The target is a DNA-binding transcriptional regulator of the ArsR family: MGHGVEGRDRPSGRLDSDAAEHVATTLQALATPSRLLILTELRQGPRAVNDLADAIGLEQSAVSHQLRLLRNLGLVVGTRAGRSITYSLYDDHVAQLLDEAIYHSEHLRLGLVDRPRTAG

The starting binder is a nanobody: DVQLVESGGGLVQPGGSLRLSCAASGFTLYDYTMGWFRQAPGKEREFIGTIYRHTNQTWYAVSEKGRFTISRDNSKNTLYLQMNSLRPEDTAVYYCARAEPVEEYDEYKYWGQGTLVTVSS

A model of the two together, with the target as the first chain:
């Protein structure tokens, strides 16, 4: 994939200044390696906080703090699941954004300058 | 009006399978995190699993490992719980529920009426 996500065409029109600020805020959230590790682990499937912390090798309190920030930025959603809170990526758009960023980065590292498999 | 209507319960023999349905009306199922719960006589309501909004990702309580599967059909606005290898201990009223965003995370706020599953010889 690499495209518009389910049922939605590519955004049209130009960004006004306010919209550009919101998009920039979202992209800035991804510019932190620890947040990328959290988000890419969640790309594999929903996780309870303790399992997520174990998977990425960070303290549970630090991961919880990052998850609250990511939730406020619209990148993850947390839901009470029994005695635990479990987290998932906010939607398939966030998943696609992560995939494309990683794919592009890999293309640059491998010396590939090409379109990703994003044809929609 | 938001409504959740479970169906598909009934009597089934141990080792059998059953698929429960939860028909949603008044909202688009895909837009909400949904869950399945059950309550056996004399016990507290027990969480089974969640399917997340805007994805098909699921998360299950460890006690149900591998026997239950949550899915949904967006064209029918219906949530499913497939239950396999049923045991007498699975006898309970089964509920679907819709989560709502609150301050820090989503909580299950809307519930169906439940459907009774009895696992017995």
């Amino acid at each position: 994939m690499g495209h518009g996500v389910e049922g939605r065409d590519r955004p049209s029109g130009r960004l006004d200044s306010d919209a550009a600020e919101h998009v920039a805020t979202t992209l800035q959230a991804l510019a932190t390696p620890s947040r990328l590790l959290i988000l890419t682990e969640l790309r594999q499937g929903p996780r309870a906080v303790n399992d997520l912390a174990d998977a990425i090798g960070l303290e549970q309190s630090a991961v919880s703090h990052q998850l609250r920030l990511l939730r406020n930025l619209g990148l993850v959603v947390g839901t009470r699941a029994g005695r635990s809170i479990t987290y998932s990526l906010y939607d398939d758009h966030v998943a696609q954004l992560l995939d494309e960023a990683i794919y592009h980065s890999e293309h640059l590292r491998l010396g590939l300058v090409d379109r990703p498999r994003t044809a929609g | 009006d938001v409504q959740l209507v479970e169906s598909g319960g009934g009597l089934v023999q141990p080792g059998g399978s059953l698929r429960l349905s939860c028909a949603a009306s008044g909202f688009t199922l895909y837009d909400y995190t949904m869950g399945w719960f059950r309550q056996a006589p004399g016990k507290e309501r027990e969480f089974i699993g969640t399917i997340y909004r805007h994805t098909n990702q699921t998360w299950y309580a460890v006690s149900e490992k591998g026997r239950f599967t949550i899915s949904r059909d967006n064209s029918k606005n219906t949530l499913y719980l497939q239950m396999n290898s049923l045991r007498p201990e699975d006898t309970a009223v089964y509920y679907c529920a819709r989560a709502e965003p609150v301050e820090e995370y989503d909580e299950y706020k809307y519930w169906g009426q439940g459907t009774l599953v009895t696992v017995s010889s």

The site centers on target strand residues V77 to A81 and I85 to L89, flanked by loop residues P46, Y90 and D91 and by R71 on a helix. The nanobody meets it mainly through its CDR2 and CDR3 loops. Numbering is sequential along each chain, not an antibody scheme.

All structures and binding effects described here are predicted by computation, not measured. Each candidate mutates the parent, the best binder so far, and its mutations carry forward only if it is favored.

Q: Binder Y108 in CDR3 rests against target T79. What does Y108->E do?

A: It is strongly disfavored by the calculation, and no reliable pose emerges. A charged group is probably a poor substitute for a ring covering the threonine.

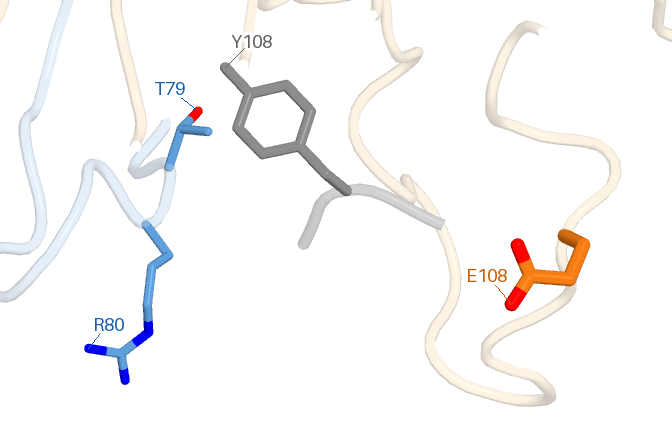
Y108->E is overlaid on the parent's pose near target T79 and R80, with the old side chain gray, the new one orange and the target blue. Only one of the repeated predictions is pictured each time, with dashes for its possible hydrogen bonds; the text counts only contacts that most of the models share.

Q: The backbone of binder E103 hydrogen-bonds to target R71, while binder Y105 touches target G78, R80 and I85 and hydrogen-bonds to R80. How does E103->D/Y105->D in CDR3 fare?

A: The calculation heavily disfavors it, leaving its placement uncertain. Lost tyrosine packing may matter, but this candidate cannot separate the mutations.

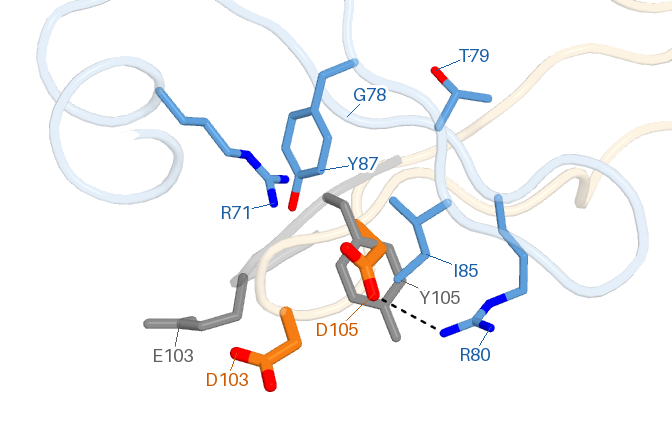
E103->D/Y105->D is shown with target R71, G78, R80 and I85.

Q: Binder Y52 in CDR2 contacts target P46, V77, T86 and S88, hydrogen-bonding to T86's side chain and backbone. Binder E104 bonds through its backbone to target R71. What about Y52->L/E104->V?

A: This pair is strongly disfavored, with no dependable pose. Leucine lacks the hydroxyl and valine removes a charge near arginine, so either could contribute.

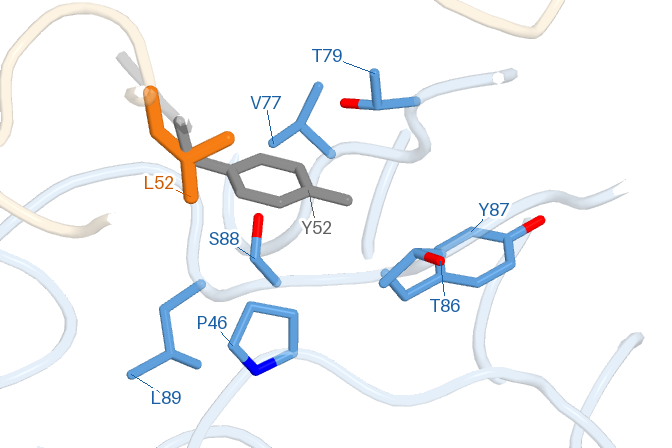
Y52->L is shown with target P46, V77, T86 and S88.

Q: What happens when Y105->Q replaces the ring lying against target G78, R80 and I85?

A: The calculation is essentially indifferent, so the parent keeps tyrosine. Glutamine still touches target G78 and I85 but loses R80, suggesting that a neutral side chain with enough reach can do without that hydrogen bond.

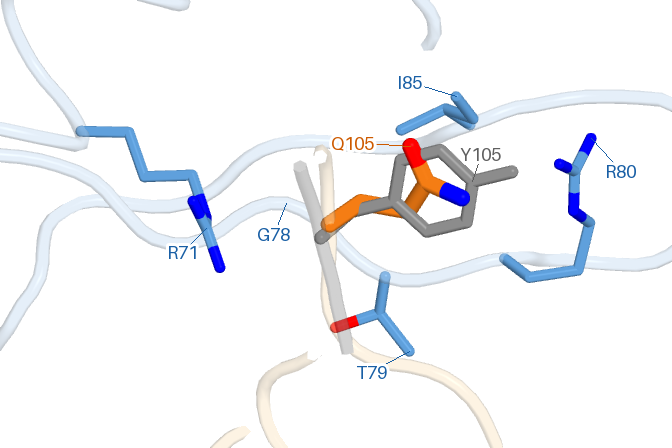
Y105->Q appears beside target G78, R80 and I85.

Q: Binder Q57 in CDR2 touches target P46 and hydrogen-bonds to target S88. What follows from Q57->L?

A: It is disfavored by a wide margin and cannot be placed reliably. Leucine is similar in size but nonpolar, so the bond to S88 probably matters.

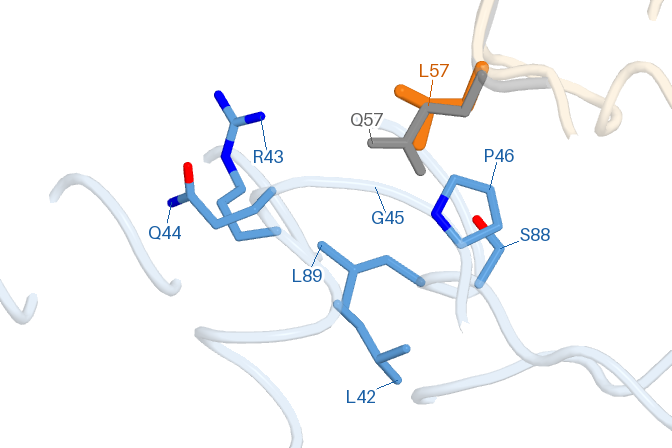
Q57->L appears with target P46, S88 and their neighbors.

Q: How does Y52->T fare, changing the tyrosine that meets target P46, V77, T86 and S88?

A: The calculation disfavors it, and the pose is uncertain. Threonine keeps a hydroxyl but is likely too short to put it in the same place.

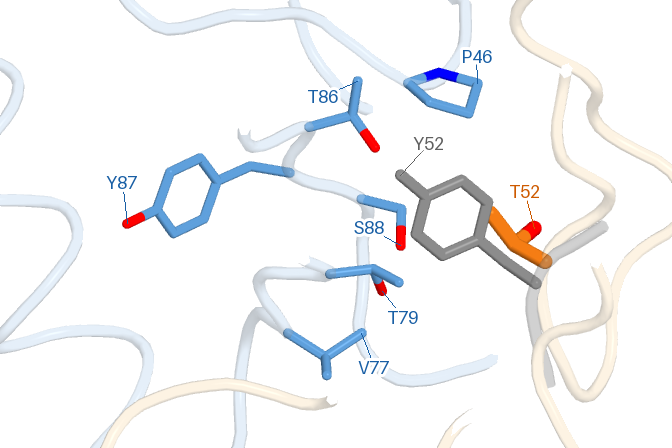
Y52->T is drawn among target P46, V77, T86 and S88.

Q: And Y52->M, facing the same target patch?

A: Methionine is strongly disfavored, with no trustworthy pose. Neither a flexible hydrophobe nor a small alcohol suffices, which suggests that the patch suits ring and hydroxyl together.

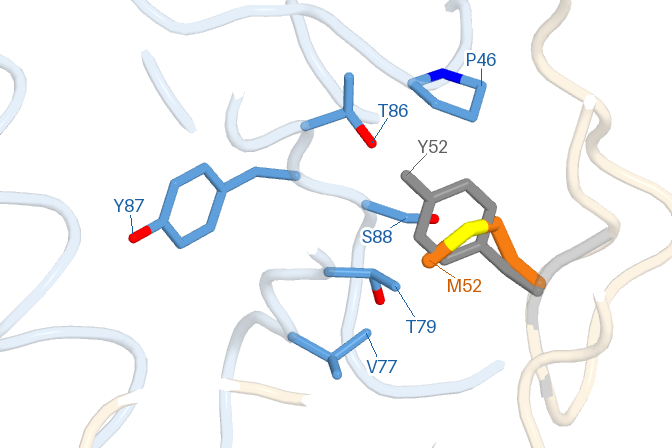
Y52->M is overlaid on the parent's pose near target P46, V77, T86 and S88.

Q: Binder H54 in CDR2 leans on target D91, and binder A99 in CDR3 grazes target T79. What does H54->N/A99->H do?

A: The calculation strongly disfavors the pair and settles on no clear pose. Histidine might crowd position 99, or asparagine might fit poorly at 54.

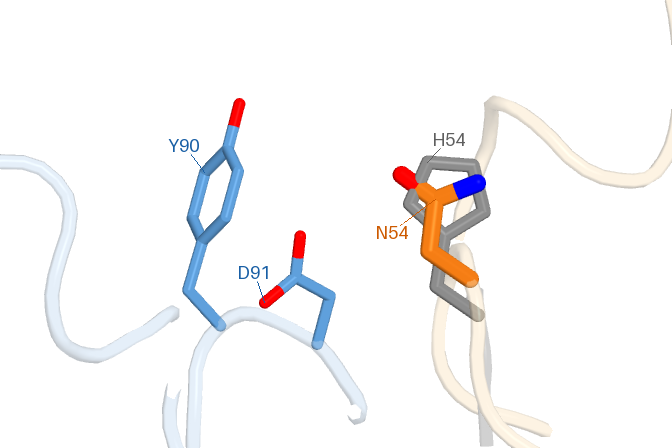
H54->N is shown beside target Y90 and D91.

Q: What does Y105->D do alone, at the contact with target G78, R80 and I85?

A: It is heavily disfavored even without E103->D. The new contacts are uncertain, but aspartate, charged and shorter than glutamine, probably cannot preserve the packing.

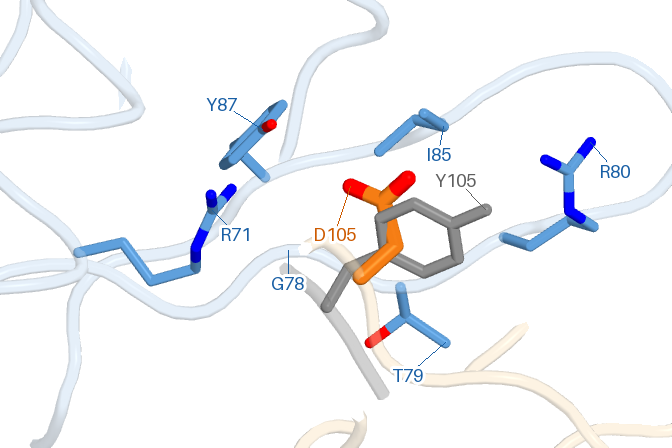
Y105->D is shown with target G78, R80 and I85.

Q: Binder R53 in CDR2 lies against target Y90. How does R53->I compare?

A: It is favored by the calculation and becomes the parent. Isoleucine touches target V77 as well as Y90. Elsewhere, binder H54 gains contact with target Y90 and binder D106 forms a salt bridge to target R71, while binder Y52 loses its bond to the backbone of target T86. Fuller coverage of a hydrophobic patch plausibly helps, as may these shifts.

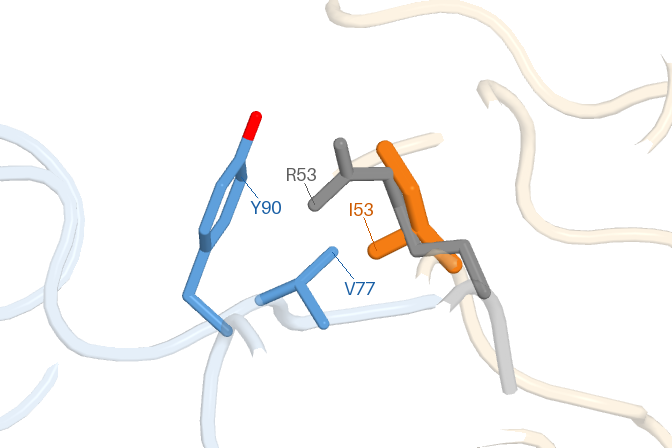
R53->I appears beside target V77 and Y90.

Q: Binder T33 in CDR1 sits against target T79. What is the effect of T33->I?

A: This candidate is strongly disfavored, with no reliable placement. The contact may have little room for a larger, wholly nonpolar side chain.

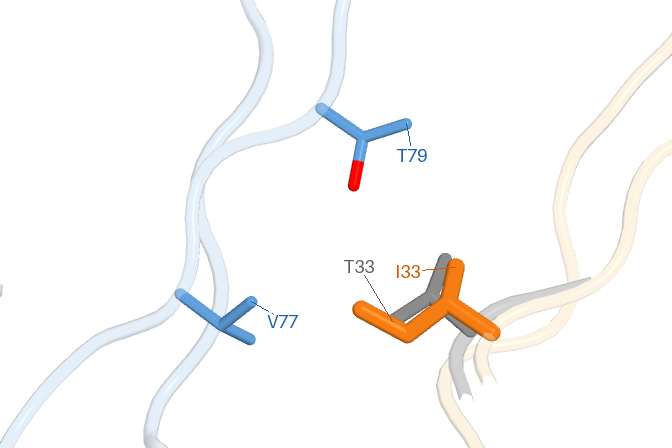
T33->I is drawn with target V77 and T79.

Q: Binder E104 now touches target R68 and bonds through its backbone to target R71, while binder Y105 still covers target G78, R80 and I85. What about E104->Y/Y105->E?

A: The calculation heavily disfavors this swap and leaves the pose unresolved. It may take an acid away from arginines and put one where neutral packing is preferred, though neither effect is isolated.

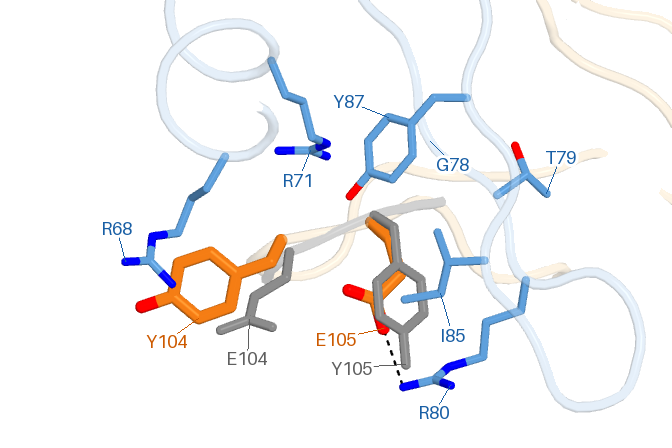
E104->Y/Y105->E is shown with target R68, R71, G78, R80 and I85.

Q: With I53 in the parent, how does Y105->D fare against target G78, R80 and I85?

A: Again it is strongly disfavored, without a credible pose. The CDR2 change apparently cannot compensate for aspartate here.

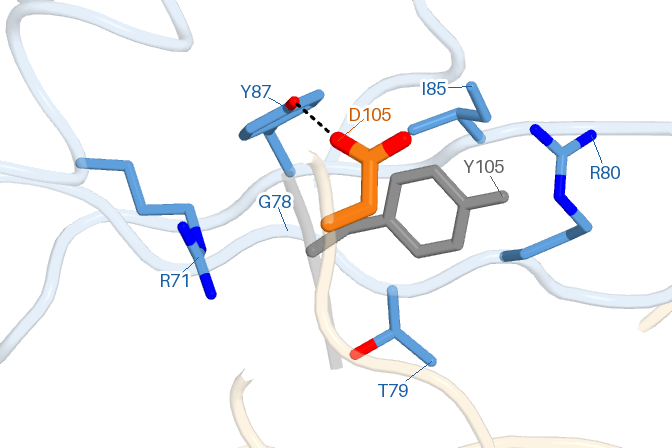
Y105->D is drawn near target G78, R80 and I85.

Q: Binder I53 covers target V77 and Y90, and binder A99 only just reaches target T79. What results from I53->N/A99->L?

A: The calculation sharply disfavors it and finds no firm placement. Asparagine may be too short and polar for that patch, or leucine too bulky at 99; the two cannot be separated here.

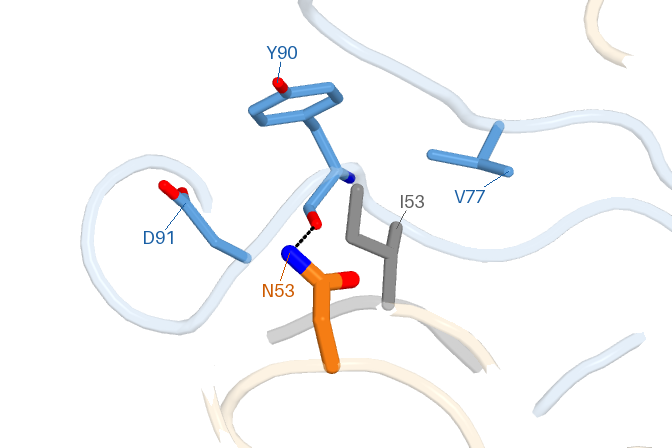
I53->N is shown with target V77, Y90 and D91.

Q: Binder D106 in CDR3 forms a salt bridge to target R71, touches target T79, and makes backbone-to-backbone hydrogen bonds with target G78 and R80. What does D106->T do?

A: It is disfavored by a large margin, and its contacts are uncertain. Threonine cannot form the salt bridge, and its branching may disturb the backbone pairing.

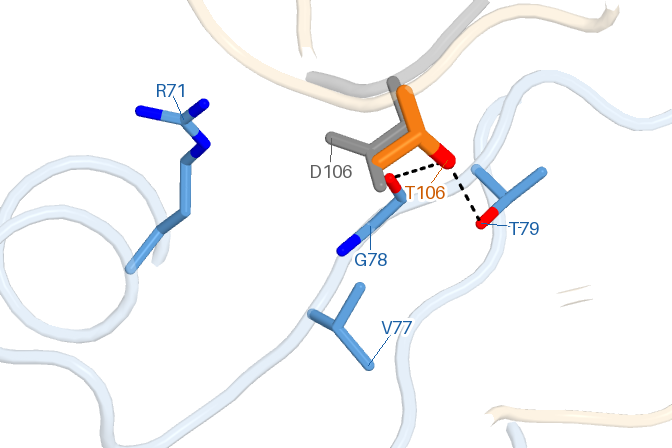
D106->T appears with target R71, V77, G78 and T79.

Q: Binder V102 in CDR3 hydrogen-bonds through its backbone to target R71. What comes of V102->Y?

A: The calculation favors it, so Y102 joins I53 in the parent. The tyrosine only brushes R71 and the hydrogen bond is gone, so the contacts do not explain the gain.

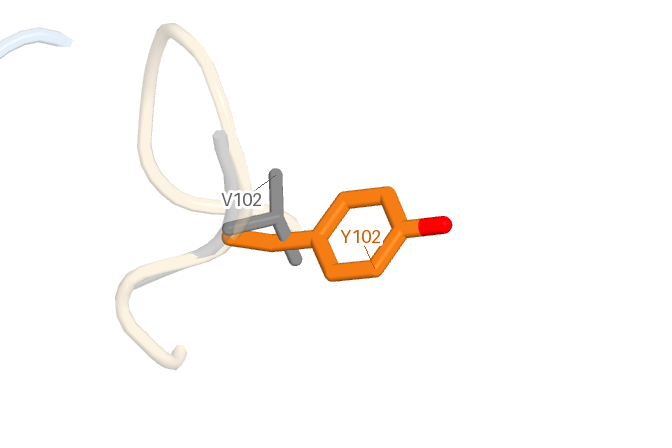
V102->Y is shown with no target residue close enough to draw.

Q: In CDR2, binder H54 touches target Y90 and D91, and binder W59 covers target P46, A81 and T86. How does H54->F/W59->L fare?

A: The pair is strongly disfavored and yields no convincing pose. Leucine may be too small to replace tryptophan's broad face, or phenylalanine may suit the acidic D91 poorly.

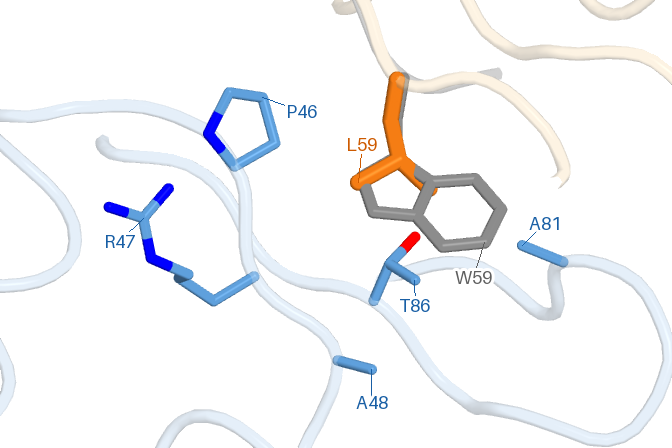
W59->L is drawn with target P46, R47, A48, A81 and T86.

Q: Binder I53 rests on target V77 and Y90, and binder H54 on target Y90 and D91. What does I53->R/H54->G do?

A: It is favored by the calculation, and both mutations carry forward. The restored arginine touches target V77 and Y90 and hydrogen-bonds to Y90's backbone. Glycine makes a backbone-to-backbone hydrogen bond with target D92, while binder Y52 loses contact with target V77. Glycine's flexibility may let the loop settle into these bonds, but neither mutation can be credited alone.

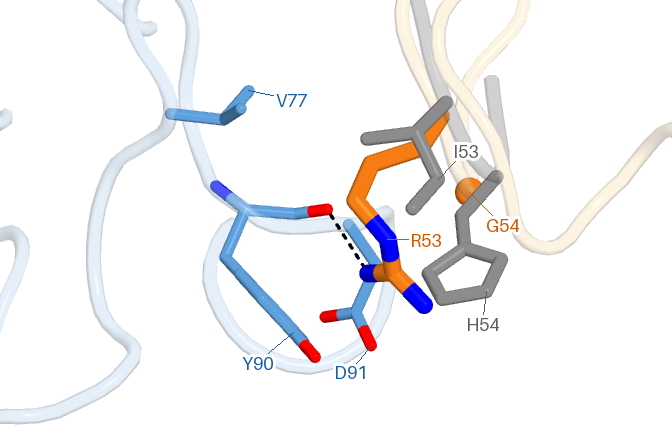
I53->R/H54->G appears beside target V77, Y90 and D91.

This candidate is the best overall, strongly favored over the starting binder and with a confidently predicted interface. Since position 53 returns to arginine, its net change is H54->G/V102->Y.

Its sequence is: DVQLVESGGGLVQPGGSLRLSCAASGFTLYDYTMGWFRQAPGKEREFIGTIYRGTNQTWYAVSEKGRFTISRDNSKNTLYLQMNSLRPEDTAVYYCARAEPYEEYDEYKYWGQGTLVTVSS

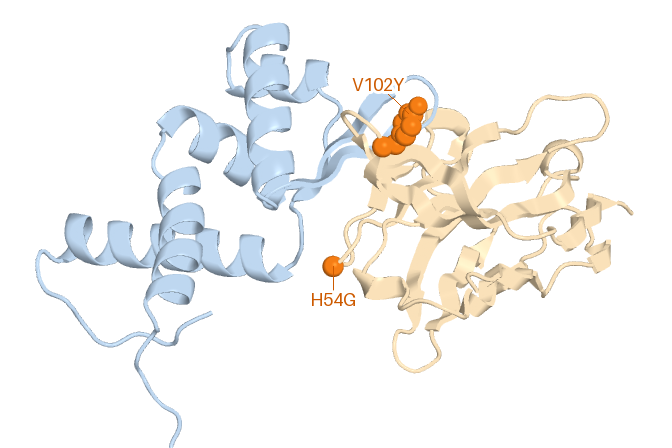
The whole final complex shows the target in pale blue and the binder in pale orange, with the changes H54->G/V102->Y as orange spheres.

Against this target, the predictions favor a CDR3 that pairs backbone to backbone with target G78 and R80 and offers acids to the arginines: binder D106 to target R71, E104 to R68, and E107 to R80. Of these acids, only D106 is tested alone. Binder position 105 prefers a neutral side chain long enough to reach target I85, either tyrosine or glutamine, so acids are best avoided there. Binder Y102 is favored for reasons the contacts leave open.

In CDR2, the predictions favor tyrosine's ring and hydroxyl at 52, a hydrogen-bonding glutamine at 57, and a side chain at 53 that spans target V77 and Y90, best as arginine together with glycine at 54. Binder F47 and W59 add aromatic packing, though neither is tested alone. Around target T79, they argue against isoleucine at binder position 33, an acid at 108 and, less certainly, added bulk at 99.